The target is an archaeal DUF2283 domain-containing protein, or possibly one domain of it. Its binding site is formed mainly by β-strands and neighbouring loops, where hydrophobic side chains lie among charged and polar ones.

Target sequence: MNIKIRTTTKHLQARQEFKTSVKEIMIHEDLLNPKNETIAIGFAQGESSGIIEFTVAEFEKLYNEVKDKMHLIKSFKKFETGGALLFK

The binder is a nanobody, with the starting sequence: EVKLVESGGGLVQPGGSLRLSCAASGSIRRMFIMGWYRQTPGKQRDLVADIFSFGAADYGDSVKGRFTISRDNTKNTVYLQMNSLKPEDTAVYYCYGWYGAFLRYWGQGTQVTVSS

Residues are numbered sequentially along each chain, without an antibody numbering scheme. All structures here are computed rather than measured, and so is every verdict on whether a change helps, harms or preserves binding.

At the start, the binder's CDR1 loop rests F32 against target M26, I27, H28 and A40, while R29 and R30 form salt bridges with target E29 and E24. In CDR2, F52 covers target S49 to I51, and F54 lies across target K23, E24, M26, G42, F43 and I51. CDR3 reaches target H28, I51 and E53. Each variant carries several binder substitutions and is compared with the reference, the best design up to that point.

The first variant combines I33→R, S53→L and A101→S, and the result is a large predicted loss. No reliable pose emerges, so only the old contacts can guide us. Arginine puts a charge where I33 touched hydrophobic target I51, and leucine lacks the hydroxyl with which S53 could bond to target E24. Either may matter more than the small change at 101, whose bond to target E53 uses the backbone.

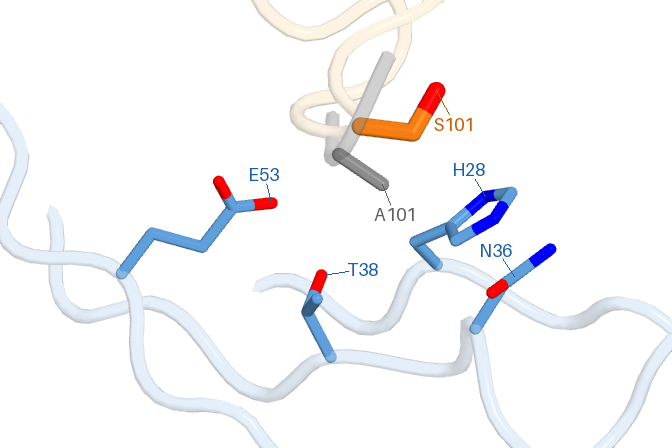
A101→S overlaid on the reference pose near target H28, N36, T38 and E53, with the old side chain gray, the new one orange and target residues blue, as in every close-up. In every panel, a dashed line is a polar contact in that particular model; the text follows the consensus of the predictions, so the two can differ.

With F32→I and W98→I, the binder is less likely to bind, by the model, and its placement is uncertain. Two aromatic rings go at once, one from the patch around target M26 and H28, the other from target I51 and E53. Isoleucine offers less surface, but the two effects cannot be separated.

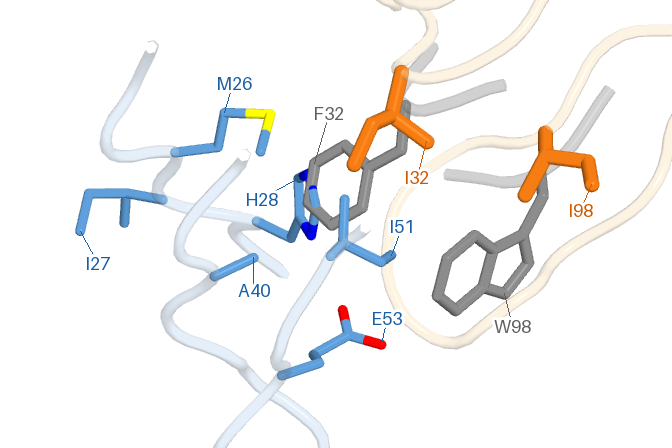
F32→I and W98→I with target M26, H28, A40, I51 and E53.

Next, A57→T, A101→Y and F102→G give a predicted gain. Positions 57 and 102 make no lasting target contact before or after. Y101 keeps the backbone bond to target E53, adds packing against target H28, N36 and T38, and hydrogen-bonds to N36. A ring with a polar tip suits this polar corner, making tyrosine the likeliest contributor, though it is not tested alone. All three substitutions enter the reference.

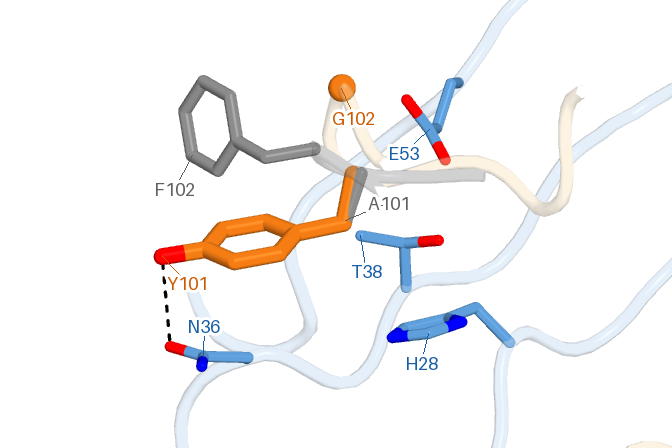
A101→Y and F102→G beside target H28, N36, T38 and E53.

S53→K, F54→Y and G100→P make the binder more likely to bind, by the model. The pose shifts. K53 and Y54 both bond through their backbones to target E24, lie against target M26, and hydrogen-bond to the backbone of target I27. P100 settles against target H28, which glycine only grazed. Binder F52 now occupies much of the surface that F54 covered, while F32 extends to target I51 and E53 and I33 to target G50.

The salt bridges of binder R29 and R30 disappear, so a closer fit along the target strand appears to outweigh them. This variant becomes the reference.

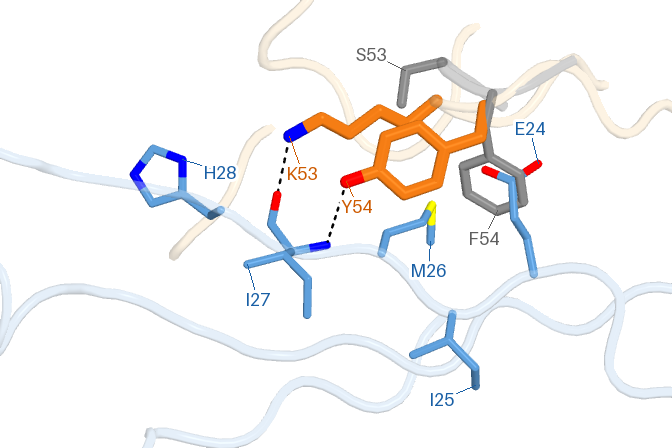
F54→Y and S53→K along target E24 to H28, with the old binder overlaid on the new pose.

Pairing I33→T with F52→M brings a large predicted loss. The model cannot place this variant with confidence. I33 covered target G50 and I51, and F52 spanned target K23, E24, M26, G42 and A44. Glycine and alanine leave a low surface that a flat ring can cover, and flexible methionine may do this poorly. Threonine also brings polarity next to target I51.

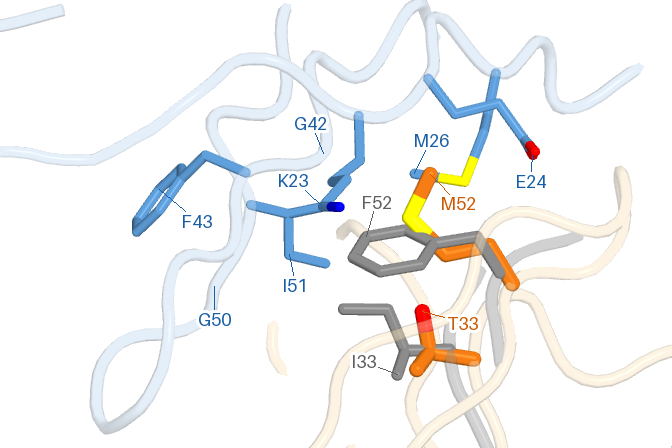
F52→M and I33→T overlaid on the reference pose near target M26, G42, G50 and I51.

The variant with D50→N, D58→F and Y101→W is far less likely to bind, by the model. It has no dependable pose. In the reference, D50 bonds to target S49, D58 forms a salt bridge with target K23, and Y101 bonds to target H28 and the backbone of N36. Tryptophan is bulkier than tyrosine and lacks its hydroxyl, a plausible difficulty, but three polar contacts change together.

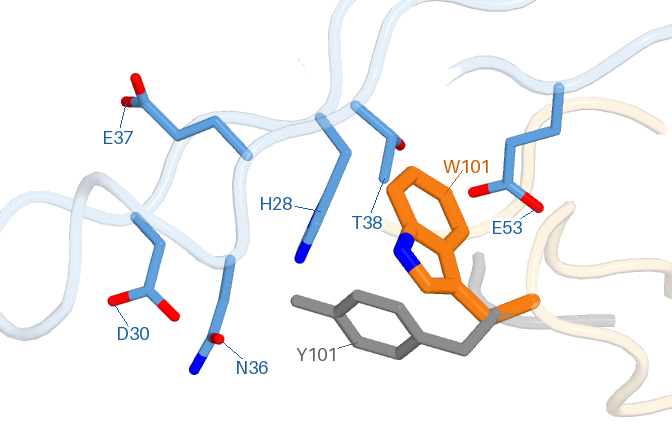
Y101→W overlaid on the reference pose among target H28, N36, T38 and E53.

A large predicted loss follows F32→Y, Y54→V and Y101→A. Y32 actually adds hydrogen bonds, to target T38 and the backbone of H28. However, V54 keeps only its contacts with target E24, giving up I25, M26 and I27, and A101 retains just the backbone bond to target E53. Binder K53 also loses its bond to target E24. Shrinking two tyrosines probably costs more than the new hydroxyl returns.

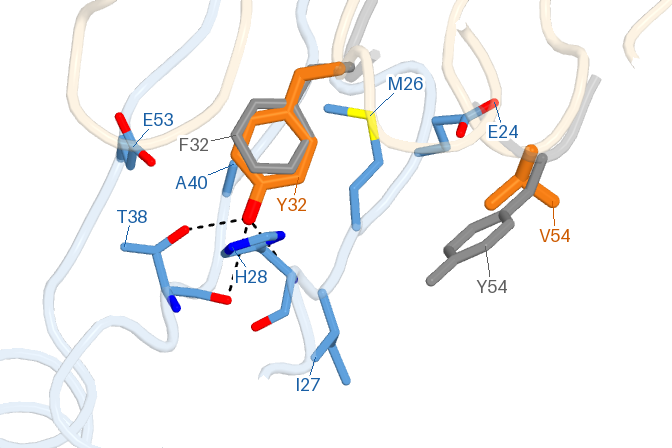
F32→Y and Y54→V with target E24, M26, I27, H28 and T38.

K53→R with G55→Q yields a predicted loss. Arginine reproduces lysine's contacts, and glutamine keeps the backbone bond to target E24, so the substituted positions do not explain it. Nearby, binder Y54 leaves target I25 and binder A56 leaves target K23. Glycine permits backbone angles that other residues resist, so replacing it may distort the loop.

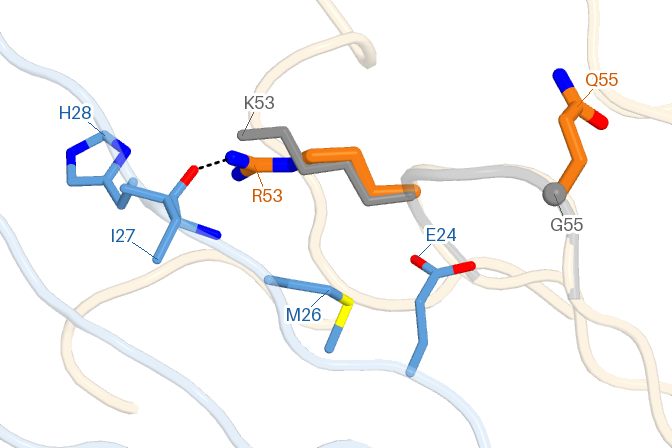
K53→R and G55→Q beside target E24, M26, I27 and H28.

F32→E, F52→W and Y54→V leave the binder much less likely to bind, by the model. There is no trustworthy pose to inspect. All three original rings touch target M26. Glutamate would bring a charge to this hydrophobic patch, close to the like charge of target E53, while tryptophan enlarges one ring and valine removes another.

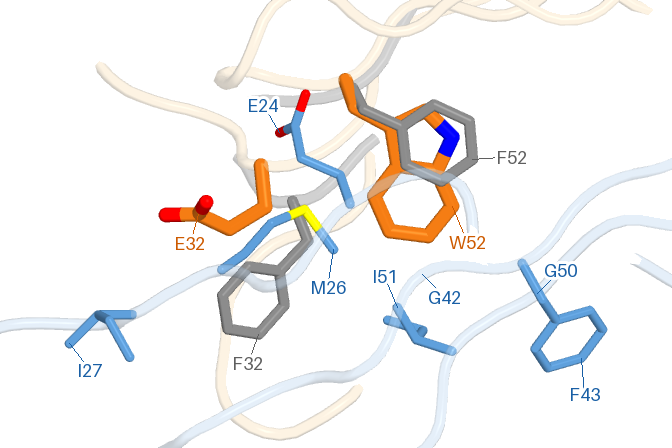
F52→W and F32→E overlaid on the reference pose near target E24, M26, G42 and I51.

Changing the same positions by F32→E, F52→R and Y54→H also produces a large predicted loss. Again the binder cannot be placed reliably. Arginine might seem a partner for target E24, but it would also approach target K23 and replace a ring lying over M26 and G42. Since these two variants share F32→E, neither tells us much about positions 52 and 54 separately.

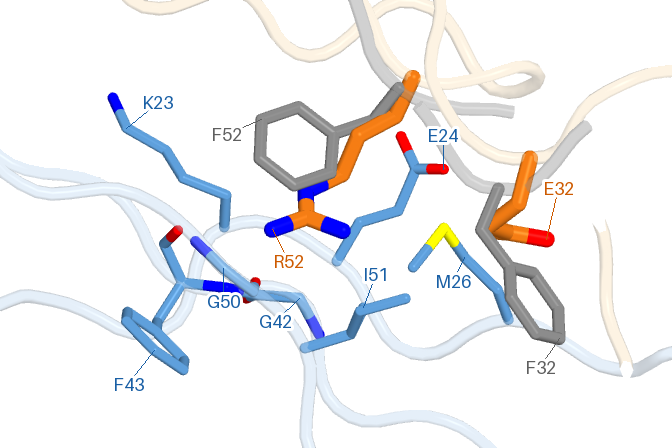
F32→E and F52→R overlaid on the reference pose near target K23, E24, M26 and I51.

For F32→L, F52→L and D58→Y, the predicted loss is large. L32 reaches only target M26, losing H28, A40, I51 and E53, and L52 no longer reaches target K23 or A44. Y58 trades its salt bridge for contact with target Q45 and a bond to the backbone of G46. Binder I33 also leaves target G50, and Y101 loses its bond to target H28. Hydrophobicity alone seems insufficient here, as leucine lacks the breadth of phenylalanine.

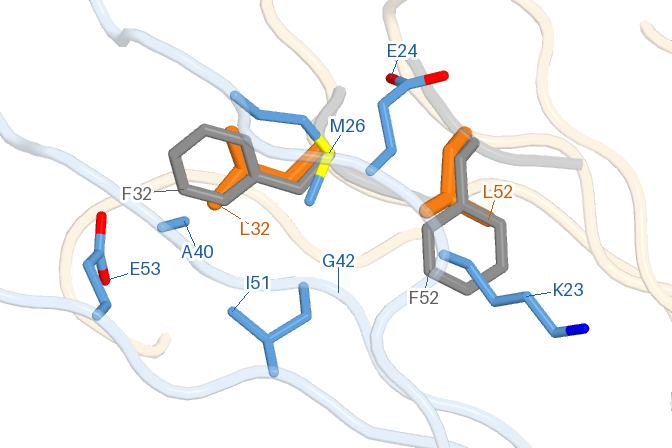
F52→L and F32→L with target K23, M26, A40, G42 and I51.

The combination F52→R, W98→T and G102→D is far less likely to bind, by the model. Its pose is unresolved. The ring over target G42 is replaced, and threonine offers little to cover target G50 and I51 as W98 did. In the reference, G102 bonds through its backbone to target E53, so aspartate there could bring two negative charges together.

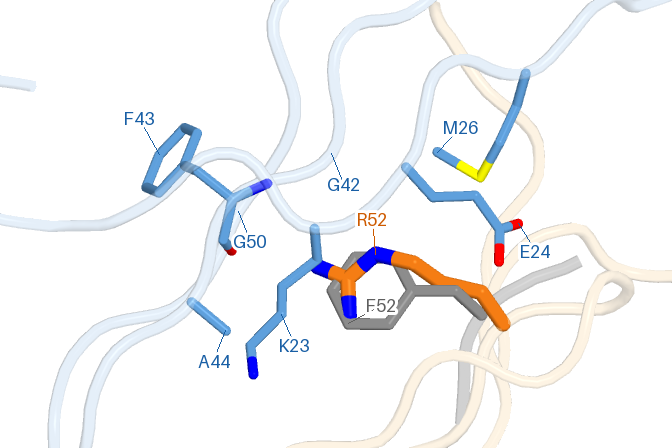
F52→R overlaid on the reference pose near target K23, E24, M26, G42 and A44.

F32→T, I33→L and Y54→H amount to a large predicted loss. The model finds no convincing placement. Threonine is small and polar for the patch between target M26 and I51, leucine changes the shape presented to target G50 and I51, and histidine may fall short of the target I27 backbone that tyrosine reaches.

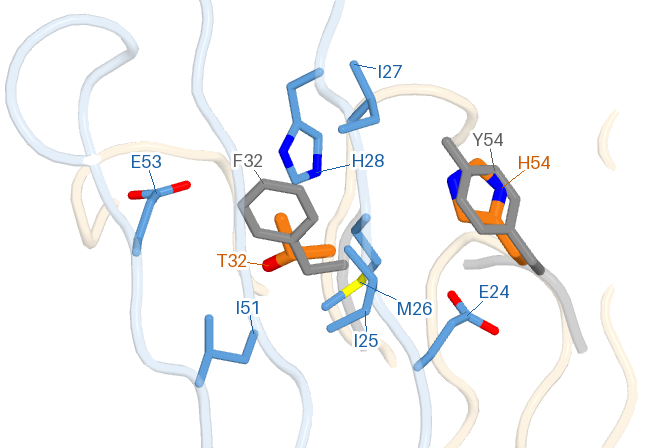
F32→T and Y54→H with target E24, M26, I27, H28 and I51.

With Y54→F, A56→H and G102→H, binding becomes much less likely, by the model. No pose is well supported. Phenylalanine lacks the hydroxyl for bonding to target I27, though it served at 54 in the starting pose. The histidines replace small residues whose backbones bond to target E24 and E53, so crowding is another reasonable explanation.

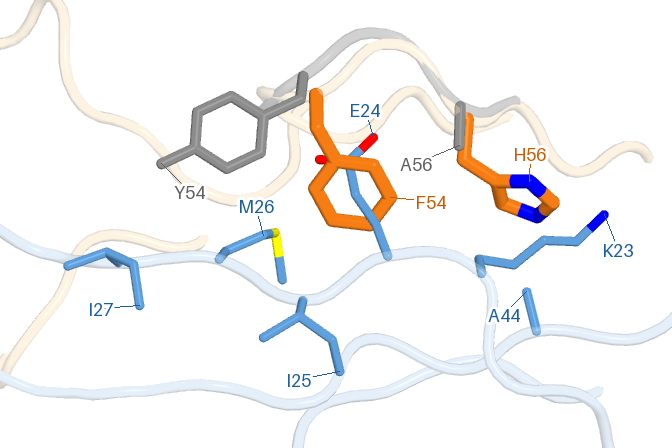
Y54→F and A56→H overlaid on the reference pose along target K23 to I27.

The set F52→Y, A56→L and Y59→N registers a large predicted loss. Here too the placement is doubtful. Y59 only brushed target G46, whereas F52 and A56 both sit against target K23 and E24. An extra hydroxyl and a larger aliphatic side chain may not fit where the chains approach so closely, although an effect of Y59 on the nanobody itself remains possible.

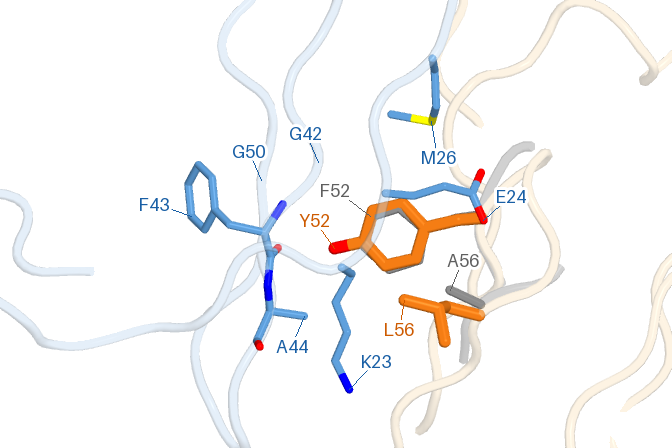
F52→Y and A56→L overlaid on the reference pose near target K23, E24, G42 and A44.

D58→N together with W98→I gives a predicted gain. N58 gives up the salt bridge to target K23 but stays against A44 and bonds to the backbone of G46. I98 keeps contact with target I51 while releasing G50. The framework joins in, with binder L47 touching target S48 and the backbone of binder D61 bonding to target E47. A closer approach to this target loop may explain the result.

W98→I appeared earlier in a predicted loss, which casts suspicion on its partner F32→I, though the reference has changed since. Both new substitutions are carried forward.

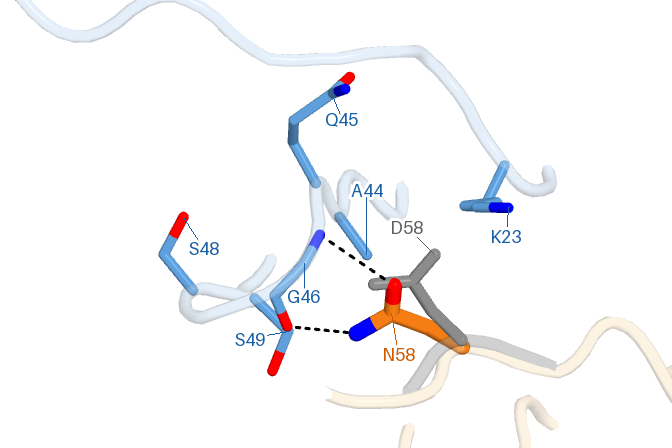
D58→N beside target K23, A44, Q45, G46 and S48.

After F52→W, I98→V and Y101→A, the binder is far less likely to bind, by the model. W52 keeps the old contacts and adds target F43. Yet V98 scarcely reaches target I51, and A101 abandons target H28, N36 and T38. Binder I33 also loses target G50 and I51, and binder L47 leaves target E47. The two smaller side chains probably contribute, and tryptophan may displace its neighbours.

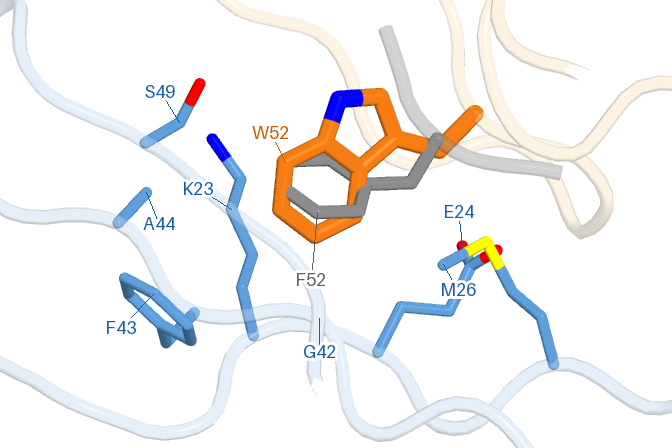
F52→W with target K23, E24, M26, G42, F43 and A44.

D50→E, Y54→E and G55→A lead to a predicted loss. E50 still bonds to target S49, and the backbones at 54 and 55 still bond to target E24. However, E54 loses target I25, M26 and I27 and sets a negative charge beside E24, while binder L47 leaves target S48. Losing the tyrosine is the most apparent cause, although G55 is again replaced too.

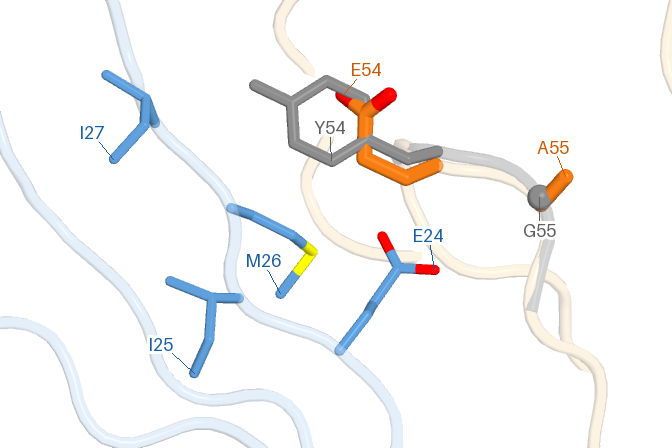
Y54→E and G55→A along target E24, I25, M26 and I27.

The best design overall carries S53→K, F54→Y, A57→T, D58→N, W98→I, G100→P, A101→Y and F102→G. It represents a large predicted gain over the start, and its interface is modelled with confidence.

Final sequence: EVKLVESGGGLVQPGGSLRLSCAASGSIRRMFIMGWYRQTPGKQRDLVADIFKYGATNYGDSVKGRFTISRDNTKNTVYLQMNSLKPEDTAVYYCYGIYPYGLRYWGQGTQVTVSS

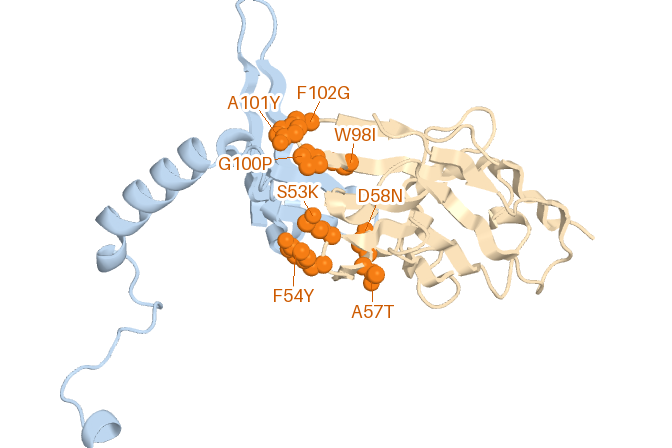
The final complex, with the target pale blue, the binder pale orange and side chains that differ from the start shown as orange spheres.

Because substitutions always come in groups, the preferences at single positions are inferences. The predictions favor phenylalanine at binder positions 32 and 52, covering the surface around target M26, A40, G42 and I51, with isoleucine at 33 and 98 against I51. They favor tyrosine at 54 and 101, where a ring can pack and also hydrogen-bond, to target I27 in the first case and to H28 and N36 in the second. Proline at 100 adds contact with target H28.

Binder residues 53 to 57 hold target K23 and E24 through backbone bonds, and the predictions favor lysine at 53 with small residues at 55 and 56, as well as glycine at 102 in CDR3. Polar D50 and N58 suit the target stretch from A44 to S49. The changes to avoid, by the model, are shrinking or charging the four aromatic positions, crowding the close backbone contacts, and assuming that an extra hydrogen bond or a salt bridge is worth more than a well-fitted surface.